Mutating a nanobody against an MPN domain-containing protein

Target, an MPN domain-containing protein from Chloroflexota (possibly one domain of it): MQALEQEHLRVMLLDRRNRVMEIVDLYRGSVSSSQIRVGEIFREAVRKNASAIIVAHNHPSGDPTPSPDDVAVTRAILQAGKLLDVDVLDHLVIGQGCWVSLKERGLGFS

Starting binder, a 121-residue nanobody: QVQLVESGGGSVQAGGSLRLSCAASGVTFSNINMGWFRQAPGKQREFVAAILAEGGDTYYADSVKGRFTITRDNAKNTMYLQMDSLKPEDTAVYYCNAVIVDPYSPGEQYWGQGTQVTVSS

Predicted complex (target, then binder):
């Protein structure tokens, strides 16, 4: 029987000078990033008039390698950000002592 | 090809109402995020309202919250903006826009031609 792993997703809200306004902790307990509701990612950003966000989530395994689902959800986040006038600056996958930027890797952002 | 056709713009006195429509074609409507931006003369285009494809979540700029209501009708491939309690500062060209939900790209943003809304005091 496969055990469920807990995944955390955080959204950093940024002002016009890219300073962190707030960090919002959104999800716990999901085993797949494809189950993330994109609208929830933007709720506080729009409410608080953030100009940009950075999205980060961890892999409980400690391996920061982005999955195909991580790339798909990144595209959905970017698509919503264009409509909401909120810049999506990056999506970070957090591992143990390390991290990967999907923007630097050209995953989802291109 | 994706086309967005706006209608419903016009002139109205302050306190009045207008309903804008944006009909989308050339795309599966359930796969598009839709919204409205506006631009007054000499100002930058600004976000007004949006409605996401997934979940139907709605978002409003502070300046229109409580006065404007965005809805979508998937059967008619049309998004609506109900504008109530209009003020002279709402005068602008209103643009419908859409962003395709696409698992294989960051998505393209599409714009309508714009429709003029004029609110006189």
């Amino acid at each position: 029987m496969q055990a469920l792993e807990q995944e955390h997703l955080r959204v950093m809200l940024l002002d016009r000078r890219n300073r962190v306004m707030e960090i919002v902790d959104l999800y716990r307990g999901s085993v797949s990033s494809s189950q993330i509701r994109v609208g929830e990612i933007f709720r506080e950003a729009v409410r608080k008039n953030a100009s940009a966000i950075i999205v980060a989530h961890n892999h409980p395994s400690g391996d920061p390698t982005p999955s195909p689902d991580d790339v798909a959800v990144t595209r959905a986040i970017l698509q919503a950000g264009k409509l909401l006038d909120v810049d999506v600056l990056d999506h970070l996958v957090i591992g143990q002592g390390c991290w990967v930027s999907l923007k630097e890797r050209g995953l989802g952002f291109s | 090809q994706v086309q967005l056709v706006e209608s419903g713009g016009g002139s109205v006195q302050a306190g009045g109402s207008l309903r804008l429509s944006c009909a989308a074609s050339g795309v599966t409507f359930s796969n598009i995020n839709m919204g409205w931006f506006r631009q007054a003369p000499g100002k930058q285009r600004e976000f007004v309202a949006a409605i996401l494809a997934e979940g139907g979540d709605t978002y409003y700029a502070d300046s229109v919250k409580g006065r404007f209501t965005i809805t979508r009708d998937n059967a008619k491939n049309t998004m609506y903006l109900q504008m109530d309690s209009l003020k002279p500062e709402d005068t602008a060209v209103y643009y419908c826009n859409a962003v395709i939900v696409d698992p294989y790209s960051p998505g393209e943003q599409y714009w309508g031609q714009g429709t003029q809304v004029t609110v006189s005091s």

Numbering is sequential along each chain and follows no antibody scheme. The site lies mainly on two helical stretches of the target, Val38 to Arg47 and Arg75 to Leu84, with neighbouring loops. The binder's CDR2 faces the first, CDR3 runs along the second, and CDR1 and the framework meet target Leu83 and Leu84. All structures and outcomes here are computed predictions, judged at the interface, and none is measured. Each step mutates the incumbent, the best design so far, and is compared with it.

Step 1. Methionine 34 to tyrosine, in CDR1. Met34 only grazes target Leu83. The variant is predicted to bind more weakly than the incumbent, so Met34 stays. Tyr34 makes the same faint contact, and binder Leu52 now rests against target Ala80. The contacts do not explain the loss, though position 34 usually points into the nanobody core, where a ring may fit poorly.

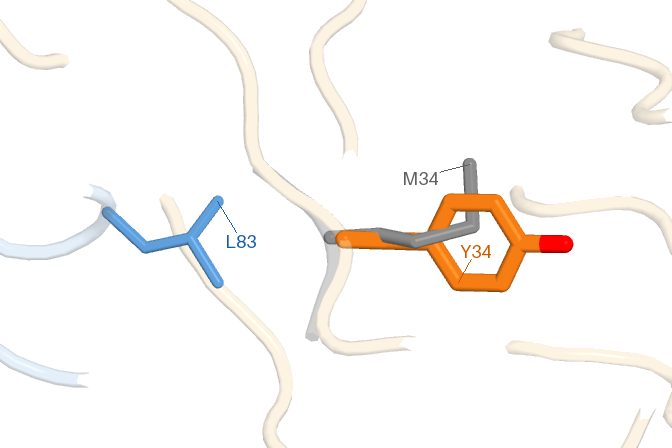
Methionine 34 to tyrosine beside target Leu83, with the old side chain gray, the new one orange and the target blue. Dashes in these pictures mark polar contacts in a single prediction; a bond that most other predictions lack is treated as absent in the text.

Step 2. Glycine 35 to isoleucine, in CDR1. Gly35 also lies at the edge of contact with target Leu83. With this mutation, the modelled binder holds the target far less firmly, and Gly35 stays. No reliable pose emerges. Glycine's lack of a side chain probably leaves room that target Leu83 needs.

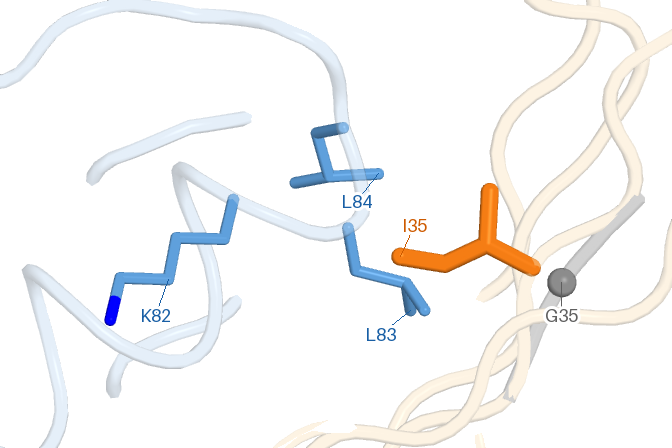
Glycine 35 to isoleucine, overlaid on the incumbent's pose, with target Lys82, Leu83 and Leu84.

Step 3. Tyrosine 104 to aspartate and glutamine 109 to isoleucine, both in CDR3. Tyr104 brushes target Arg75, and Gln109 hydrogen-bonds to the backbone of target Lys82. Following these mutations, the predicted complex is much less stable, and the pair is dropped. The binder cannot be placed with confidence, and this step alone cannot say which mutation is responsible.

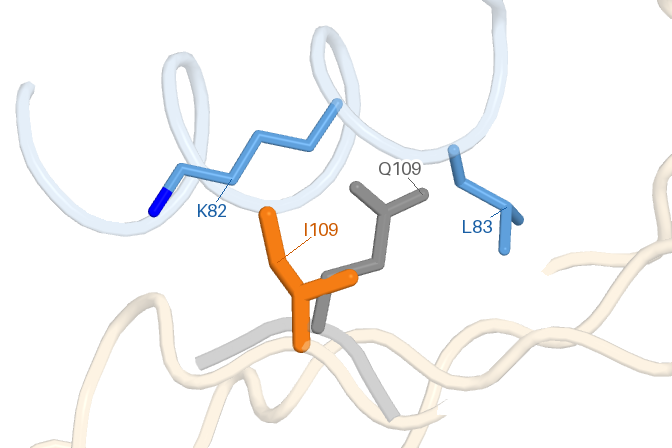
Glutamine 109 to isoleucine, overlaid on the incumbent's pose, with target Lys82 and Leu83.

Step 4. Methionine 34 to leucine, glycine 35 to phenylalanine and proline 106 to asparagine. The two CDR1 residues skim target Leu83. In CDR3, Pro106 sits against target Leu78 and Ser110, and its backbone hydrogen-bonds to target Lys82. Predicted binding under these mutations is severely impaired, and none is kept. The pose is uncertain. Bulk at position 35 is a suspect after step 2, but the others may contribute.

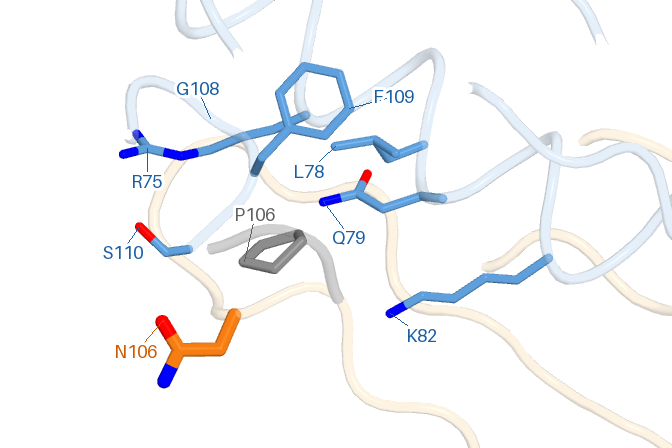
Proline 106 to asparagine, overlaid on the incumbent's pose, near target Leu78, Lys82 and Ser110.

Step 5. Isoleucine 100 to threonine, in CDR3. Ile100 has only a glancing contact with target Gln79. The variant is predicted to bind the target better and becomes the incumbent. Thr100 is just as marginal, so the contacts offer no explanation. A smaller, more polar side chain with the same branching may suit the loop itself.

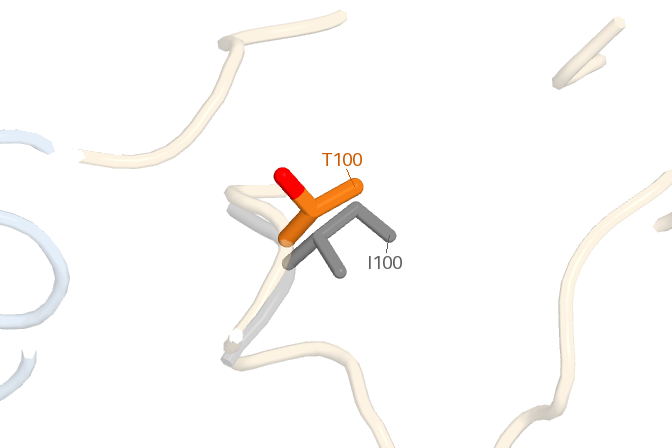
Isoleucine 100 to threonine, with no target residue close enough to draw.

Step 6. Proline 106 to isoleucine. Pro106 lies against target Leu78 and Ser110, with a backbone hydrogen bond to target Lys82. Set against the incumbent, the variant is predicted to bind far more weakly and is discarded. It finds no dependable pose. Isoleucine may give up proline's restraint on the loop while offering nothing polar to target Lys82 in return.

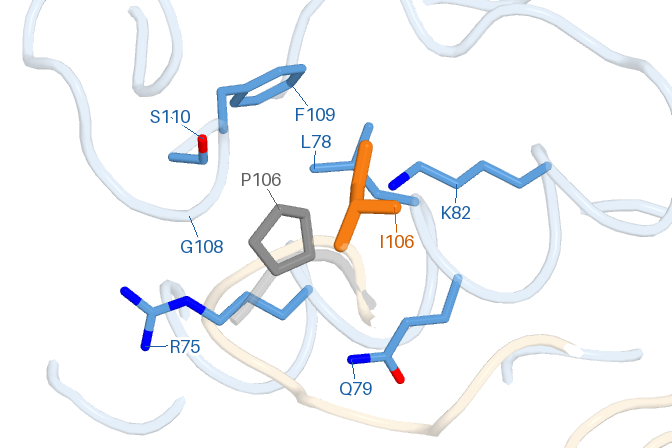
Proline 106 to isoleucine, overlaid on the incumbent's pose, near target Leu78, Lys82 and Ser110.

Step 7. Aspartate 57 to glutamine in CDR2 and proline 103 to aspartate in CDR3. Asp57, salt-bridged to target Arg37 in the starting model, only grazes target Gly39 and Glu40 in the incumbent. The Pro103 backbone hydrogen-bonds to target Arg75. With these mutations, the modelled binder holds the target less firmly, and both are dropped. Gln57 brushes target Gln35 and Gly39, and Asp103 keeps the backbone bond. Binder Glu54 and Val101 gain contact with target Gln35 and Gln79, respectively. Losing a negative charge near the target's arginines or loosening CDR3 could each be the cost.

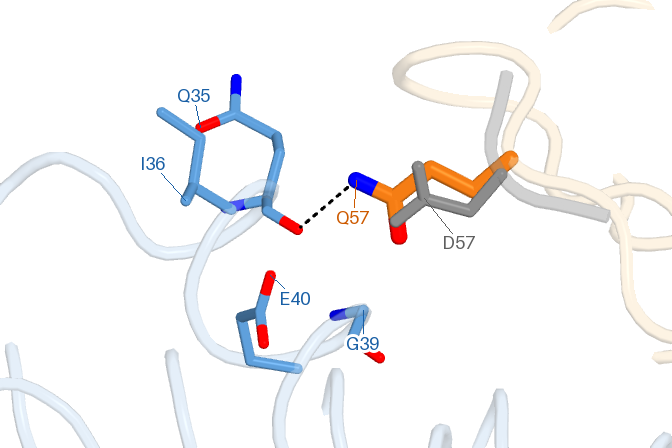
Aspartate 57 to glutamine, with target Gln35, Ile36, Gly39 and Glu40.

Step 8. Glycine 107 to serine, in CDR3. The Gly107 backbone hydrogen-bonds to target Lys82. Following the mutation, the predicted complex is far less stable, so Gly107 stays. No convincing pose remains. The loop may need a backbone conformation here that only glycine adopts easily.

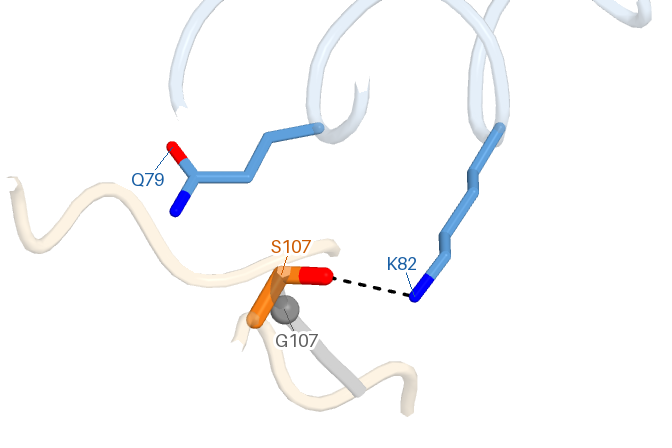
Glycine 107 to serine, with target Gln79 and Lys82.

Step 9. Serine 105 to tryptophan, in CDR3. Ser105 makes a backbone hydrogen bond to target Gln79. Computed binding is greatly impaired, and the incumbent stands. The variant has no trustworthy placement. A large indole probably cannot fit where the loop runs so close to the helix.

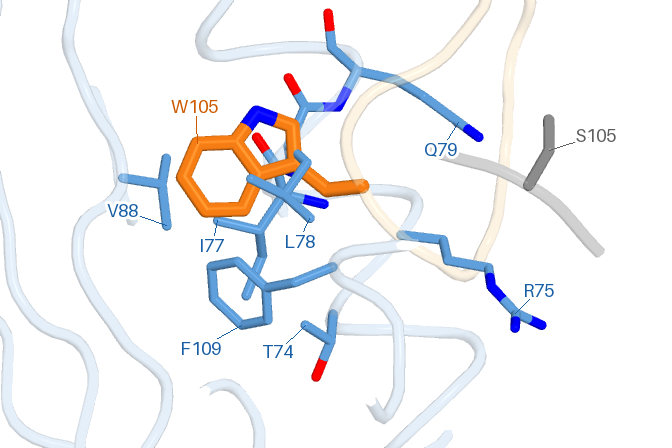
Serine 105 to tryptophan, overlaid on the incumbent's pose, near target Arg75, Leu78 and Gln79.

Step 10. Leucine 52 to valine in CDR2 and aspartate 102 to lysine in CDR3. Leu52 lightly touches target Gly39, Ala80 and Leu83, while the Asp102 backbone hydrogen-bonds to target Gln79. The variant is predicted to bind much worse and is set aside. Its pose is unresolved. Reversing a charge near target Arg75 and Lys82 could be unfavorable, but so could shortening Leu52.

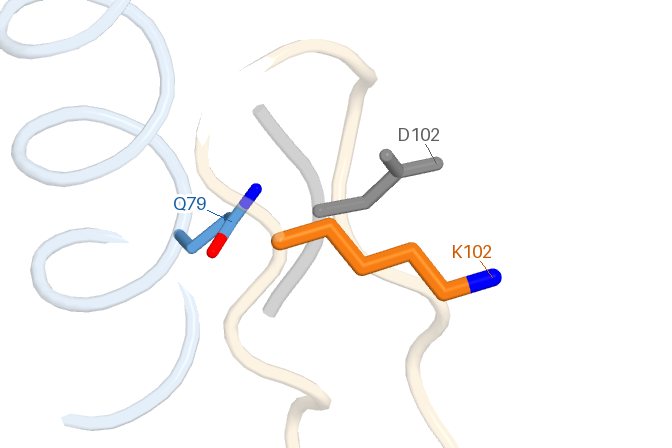
Aspartate 102 to lysine, with target Gln79.

Step 11. Aspartate 57 to proline and tyrosine 104 to glycine. Asp57 skims target Gly39 and Glu40, and Tyr104 skims target Arg75. Relative to the incumbent, predicted binding is far weaker, and neither mutation is kept. No pose is well supported. Proline restricts the backbone and glycine frees it, so either loop may lose its shape.

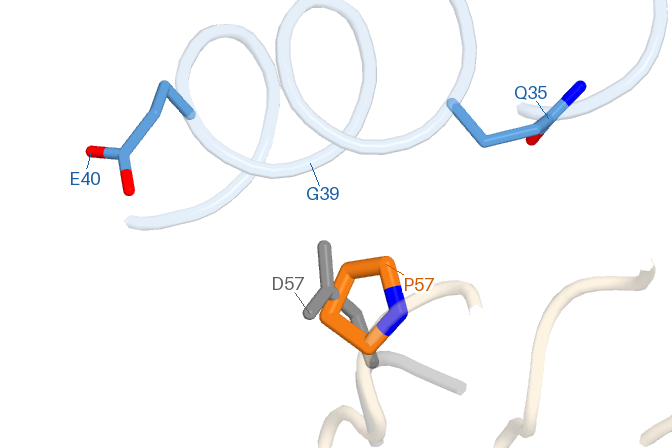
Aspartate 57 to proline, with target Gln35, Gly39 and Glu40.

Step 12. Alanine 50 to serine in CDR2, aspartate 57 to alanine and tyrosine 104 to valine. Ala50 rests on target Leu83, while Asp57 and Tyr104 have the faint contacts just described. With these mutations, the modelled binder holds the target much less firmly, and all are discarded. Again there is no reliable pose. Replacement of Tyr104 is shared with steps 3 and 11, hinting that its ring supports CDR3, though no variant isolates it.

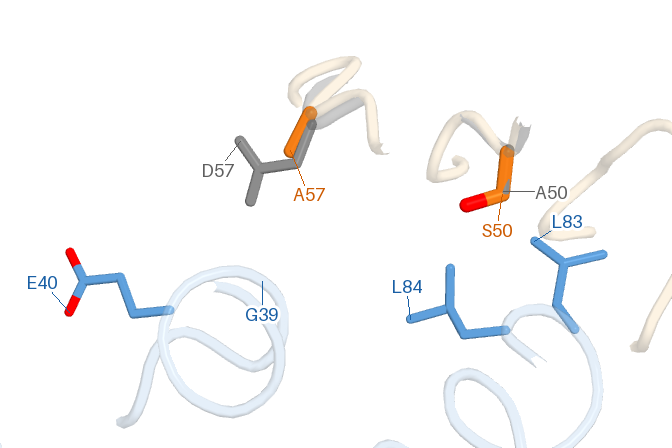
Alanine 50 to serine and aspartate 57 to alanine, overlaid on the incumbent's pose, with target Gly39, Glu40, Leu83 and Leu84.

Step 13. Glycine 55 to tyrosine in CDR2 and proline 106 to threonine. Gly55 has no consistent target contact. Pro106 touches target Leu78 and Ser110 and bonds through its backbone to target Lys82. Following these mutations, the predicted complex is more stable, and both enter the incumbent. Tyr55 lies against target Arg37. Thr106 keeps proline's contacts, reaches target Phe109 and adds a side-chain hydrogen bond to target Lys82. Target Arg43 also engages, through a salt bridge to binder Asp57, a hydrogen bond to the Thr58 backbone and packing with Tyr59. Aromatic rings pair well with arginine, and threonine's compact shape and hydroxyl may supply what isoleucine could not. Credit cannot be divided between them.

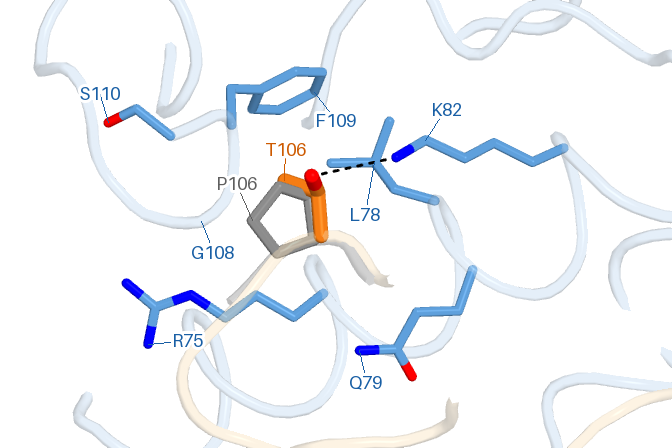
Proline 106 to threonine, near target Leu78, Lys82, Phe109 and Ser110.

Step 14. Glycine 56 to asparagine, in CDR2. Gly56 makes no lasting contact with the target. Predicted binding is essentially preserved, and the incumbent keeps Gly56. Asn56 also stays clear of the target. Asparagine often substitutes for glycine in turns, which may explain the tolerance.

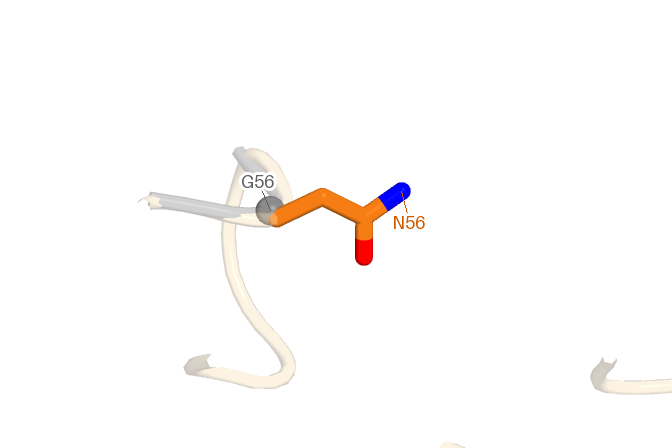
Glycine 56 to asparagine, with no target residue near enough to draw.

Step 15. Aspartate 102 to leucine. Asp102 bonds to target Gln79 through its backbone. The variant is predicted to bind worse, so Asp102 stays. Leu102 retains that bond, leaving the loss unexplained by contacts. The carboxylate may brace the loop or complement nearby positive charge on the target, which would also fit step 10.

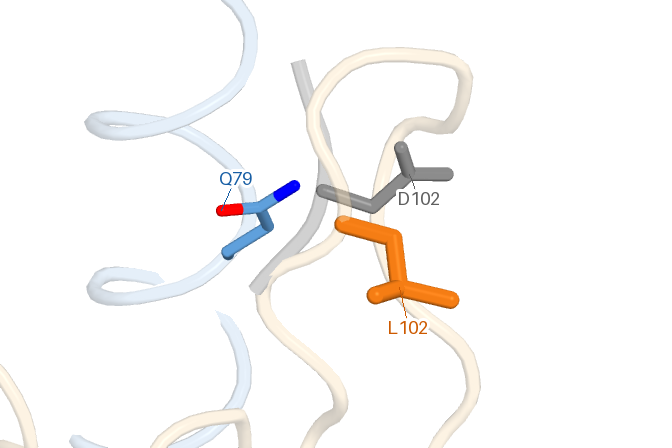
Aspartate 102 to leucine, with target Gln79.

Step 16. Tyrosine 59 to leucine, in CDR2. Tyr59 hydrogen-bonds to the backbone of target Gly39 and lies against target Gly39, Phe42, Arg43, Val46 and Leu84. Compared with the incumbent, the variant is predicted to bind more tightly and replaces it. Leu59 gives up the hydrogen bond and target Val46 but keeps the other packing. Binder Phe37 gains packing against target Leu83 and Leu84, and binder Phe47 takes over target Val46. Binder Ala50, Asp57 and Thr106 lose their respective contacts with target Leu83, Arg43 and Phe109. The smaller side chain may let the framework rings settle onto the hydrophobic patch.

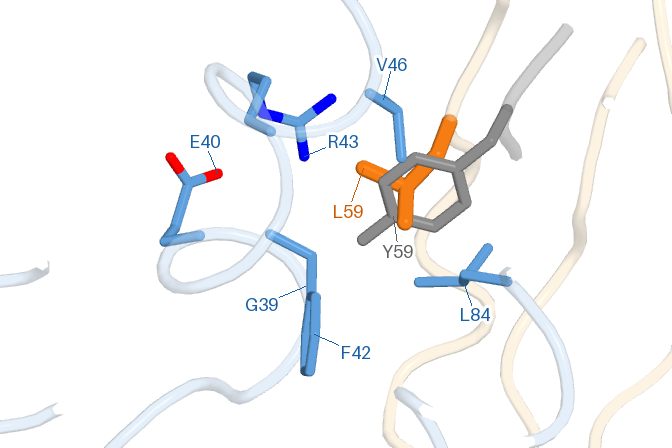
Tyrosine 59 to leucine, near target Gly39, Phe42, Arg43, Val46 and Leu84.

Step 17. Asparagine 33 to tyrosine, glycine 35 to proline and tyrosine 104 to asparagine. Asn33, in CDR1, rests on target Leu83, which Gly35 grazes, and Tyr104 brushes target Arg75. With these mutations, the modelled binder holds the target far less firmly, and none is retained. No credible pose forms. Crowding around target Leu83, a disrupted strand or loss of the Tyr104 ring could each account for it.

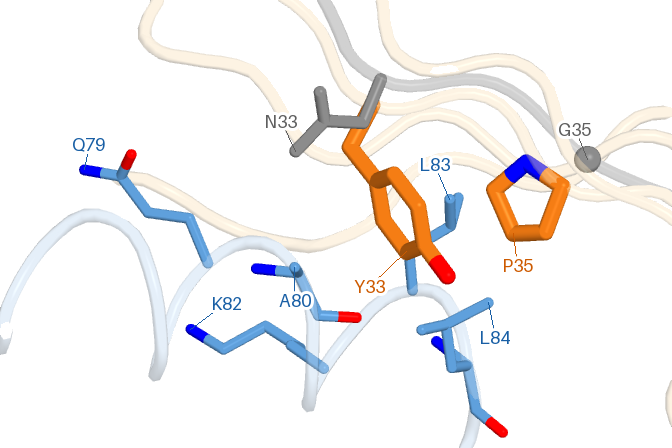
Asparagine 33 to tyrosine and glycine 35 to proline, overlaid on the incumbent's pose, near target Lys82, Leu83 and Leu84.

Step 18. Glycine 56 to asparagine, threonine 58 to valine and glutamine 109 to isoleucine. Gly56 stays clear of the target, and the Thr58 backbone hydrogen-bonds to target Arg43. Gln109 lies along target Lys82 and bonds to its backbone. Following these mutations, the predicted complex is more stable, and all three are carried forward. Asn56 still has no steady contact, Val58 keeps the backbone bond, and Ile109 retains only the packing. Binder Asp62 gains a salt bridge to target Arg47, and binder Asn97 meets target Leu83. Asn56 was neutral in step 14, so the gain more likely involves Val58, which favors strands, or Ile109, which suits lysine's aliphatic stem. Tolerance of Ile109 here also casts suspicion on Asp104 in step 3, although the background differs.

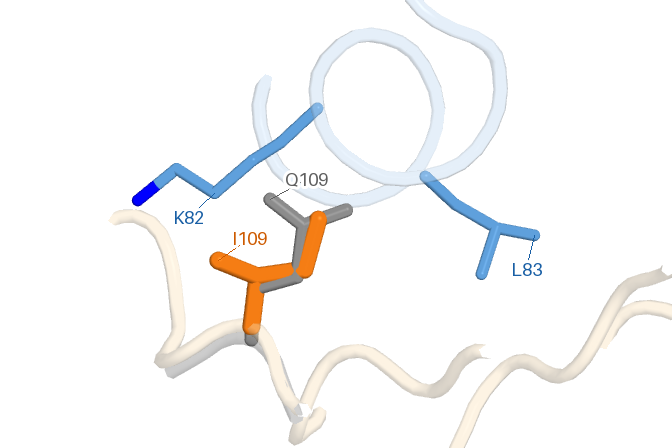
Glutamine 109 to isoleucine, with target Lys82 and Leu83.

Step 19. Leucine 59 to methionine. Leu59 sits against target Gly39, Arg43 and Leu84. Predicted binding is impaired, so Leu59 stays. Met59 keeps target Leu84 but trades Gly39 and Arg43 for Phe42 and Val46. Binder Thr106 regains target Phe109 and its backbone bond to target Lys82. Like tyrosine, methionine reaches target Val46, suggesting that a longer side chain intrudes on space better filled by binder Phe47.

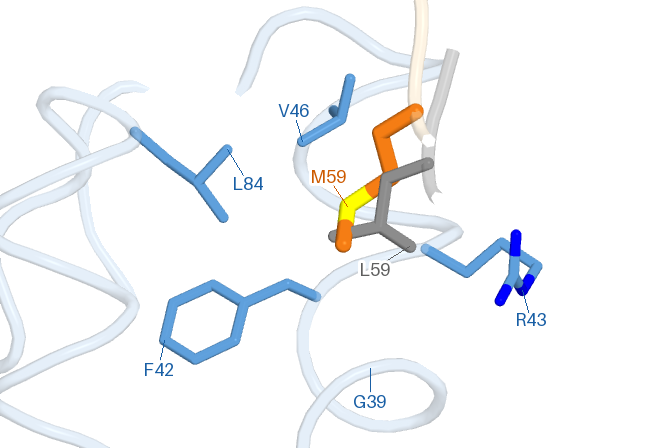
Leucine 59 to methionine, with target Gly39, Phe42, Arg43, Val46 and Leu84.

The best design comes from step 18 and carries Tyr55, Asn56, Val58, Leu59, Thr100, Thr106 and Ile109. It is predicted to bind far better than the start, with a confidently modelled interface.

Final binder: QVQLVESGGGSVQAGGSLRLSCAASGVTFSNINMGWFRQAPGKQREFVAAILAEYNDVLYADSVKGRFTITRDNAKNTMYLQMDSLKPEDTAVYYCNAVTVDPYSTGEIYWGQGTQVTVSS

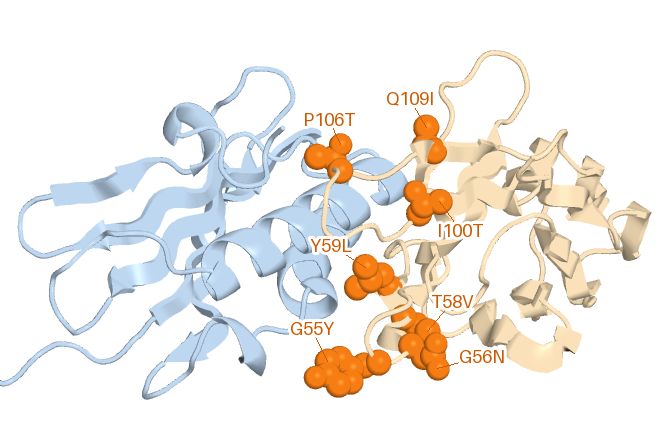
The final complex, with the target pale blue, the binder pale orange and the side chains that differ from the start as orange spheres.

The predictions favor a close fit around target Leu83 and Leu84. Binder Asn33, Phe37, Phe47, Asn97 and Val99 surround this patch, and Gly35 appears to leave it room. At binder position 59, compact, branched leucine outperforms tyrosine and methionine.

Along target Arg75, Gln79 and Lys82, they favor a CDR3 that preserves the backbone hydrogen bonds from binder Asp102, Pro103, Ser105 and Gly107. That means keeping aspartate at 102, a small residue at 105, glycine at 107 and probably tyrosine at 104. Threonine is preferred at 100. Binder Thr106 and Ile109 offer target Lys82 a hydroxyl and a nonpolar surface, though each was gained alongside other mutations.

The target's arginines appear to welcome aromatic and acidic partners: binder Tyr55 and Asp57 at target Arg37, and binder Asp62 at target Arg47, with the backbone of binder Val58 bonding to target Arg43. In the binder, the predictions argue against bulk at 34, 35 or 105, isoleucine at 106, leucine at 102 and serine at 107. They also caution against replacing a residue merely because it scarcely touches the target.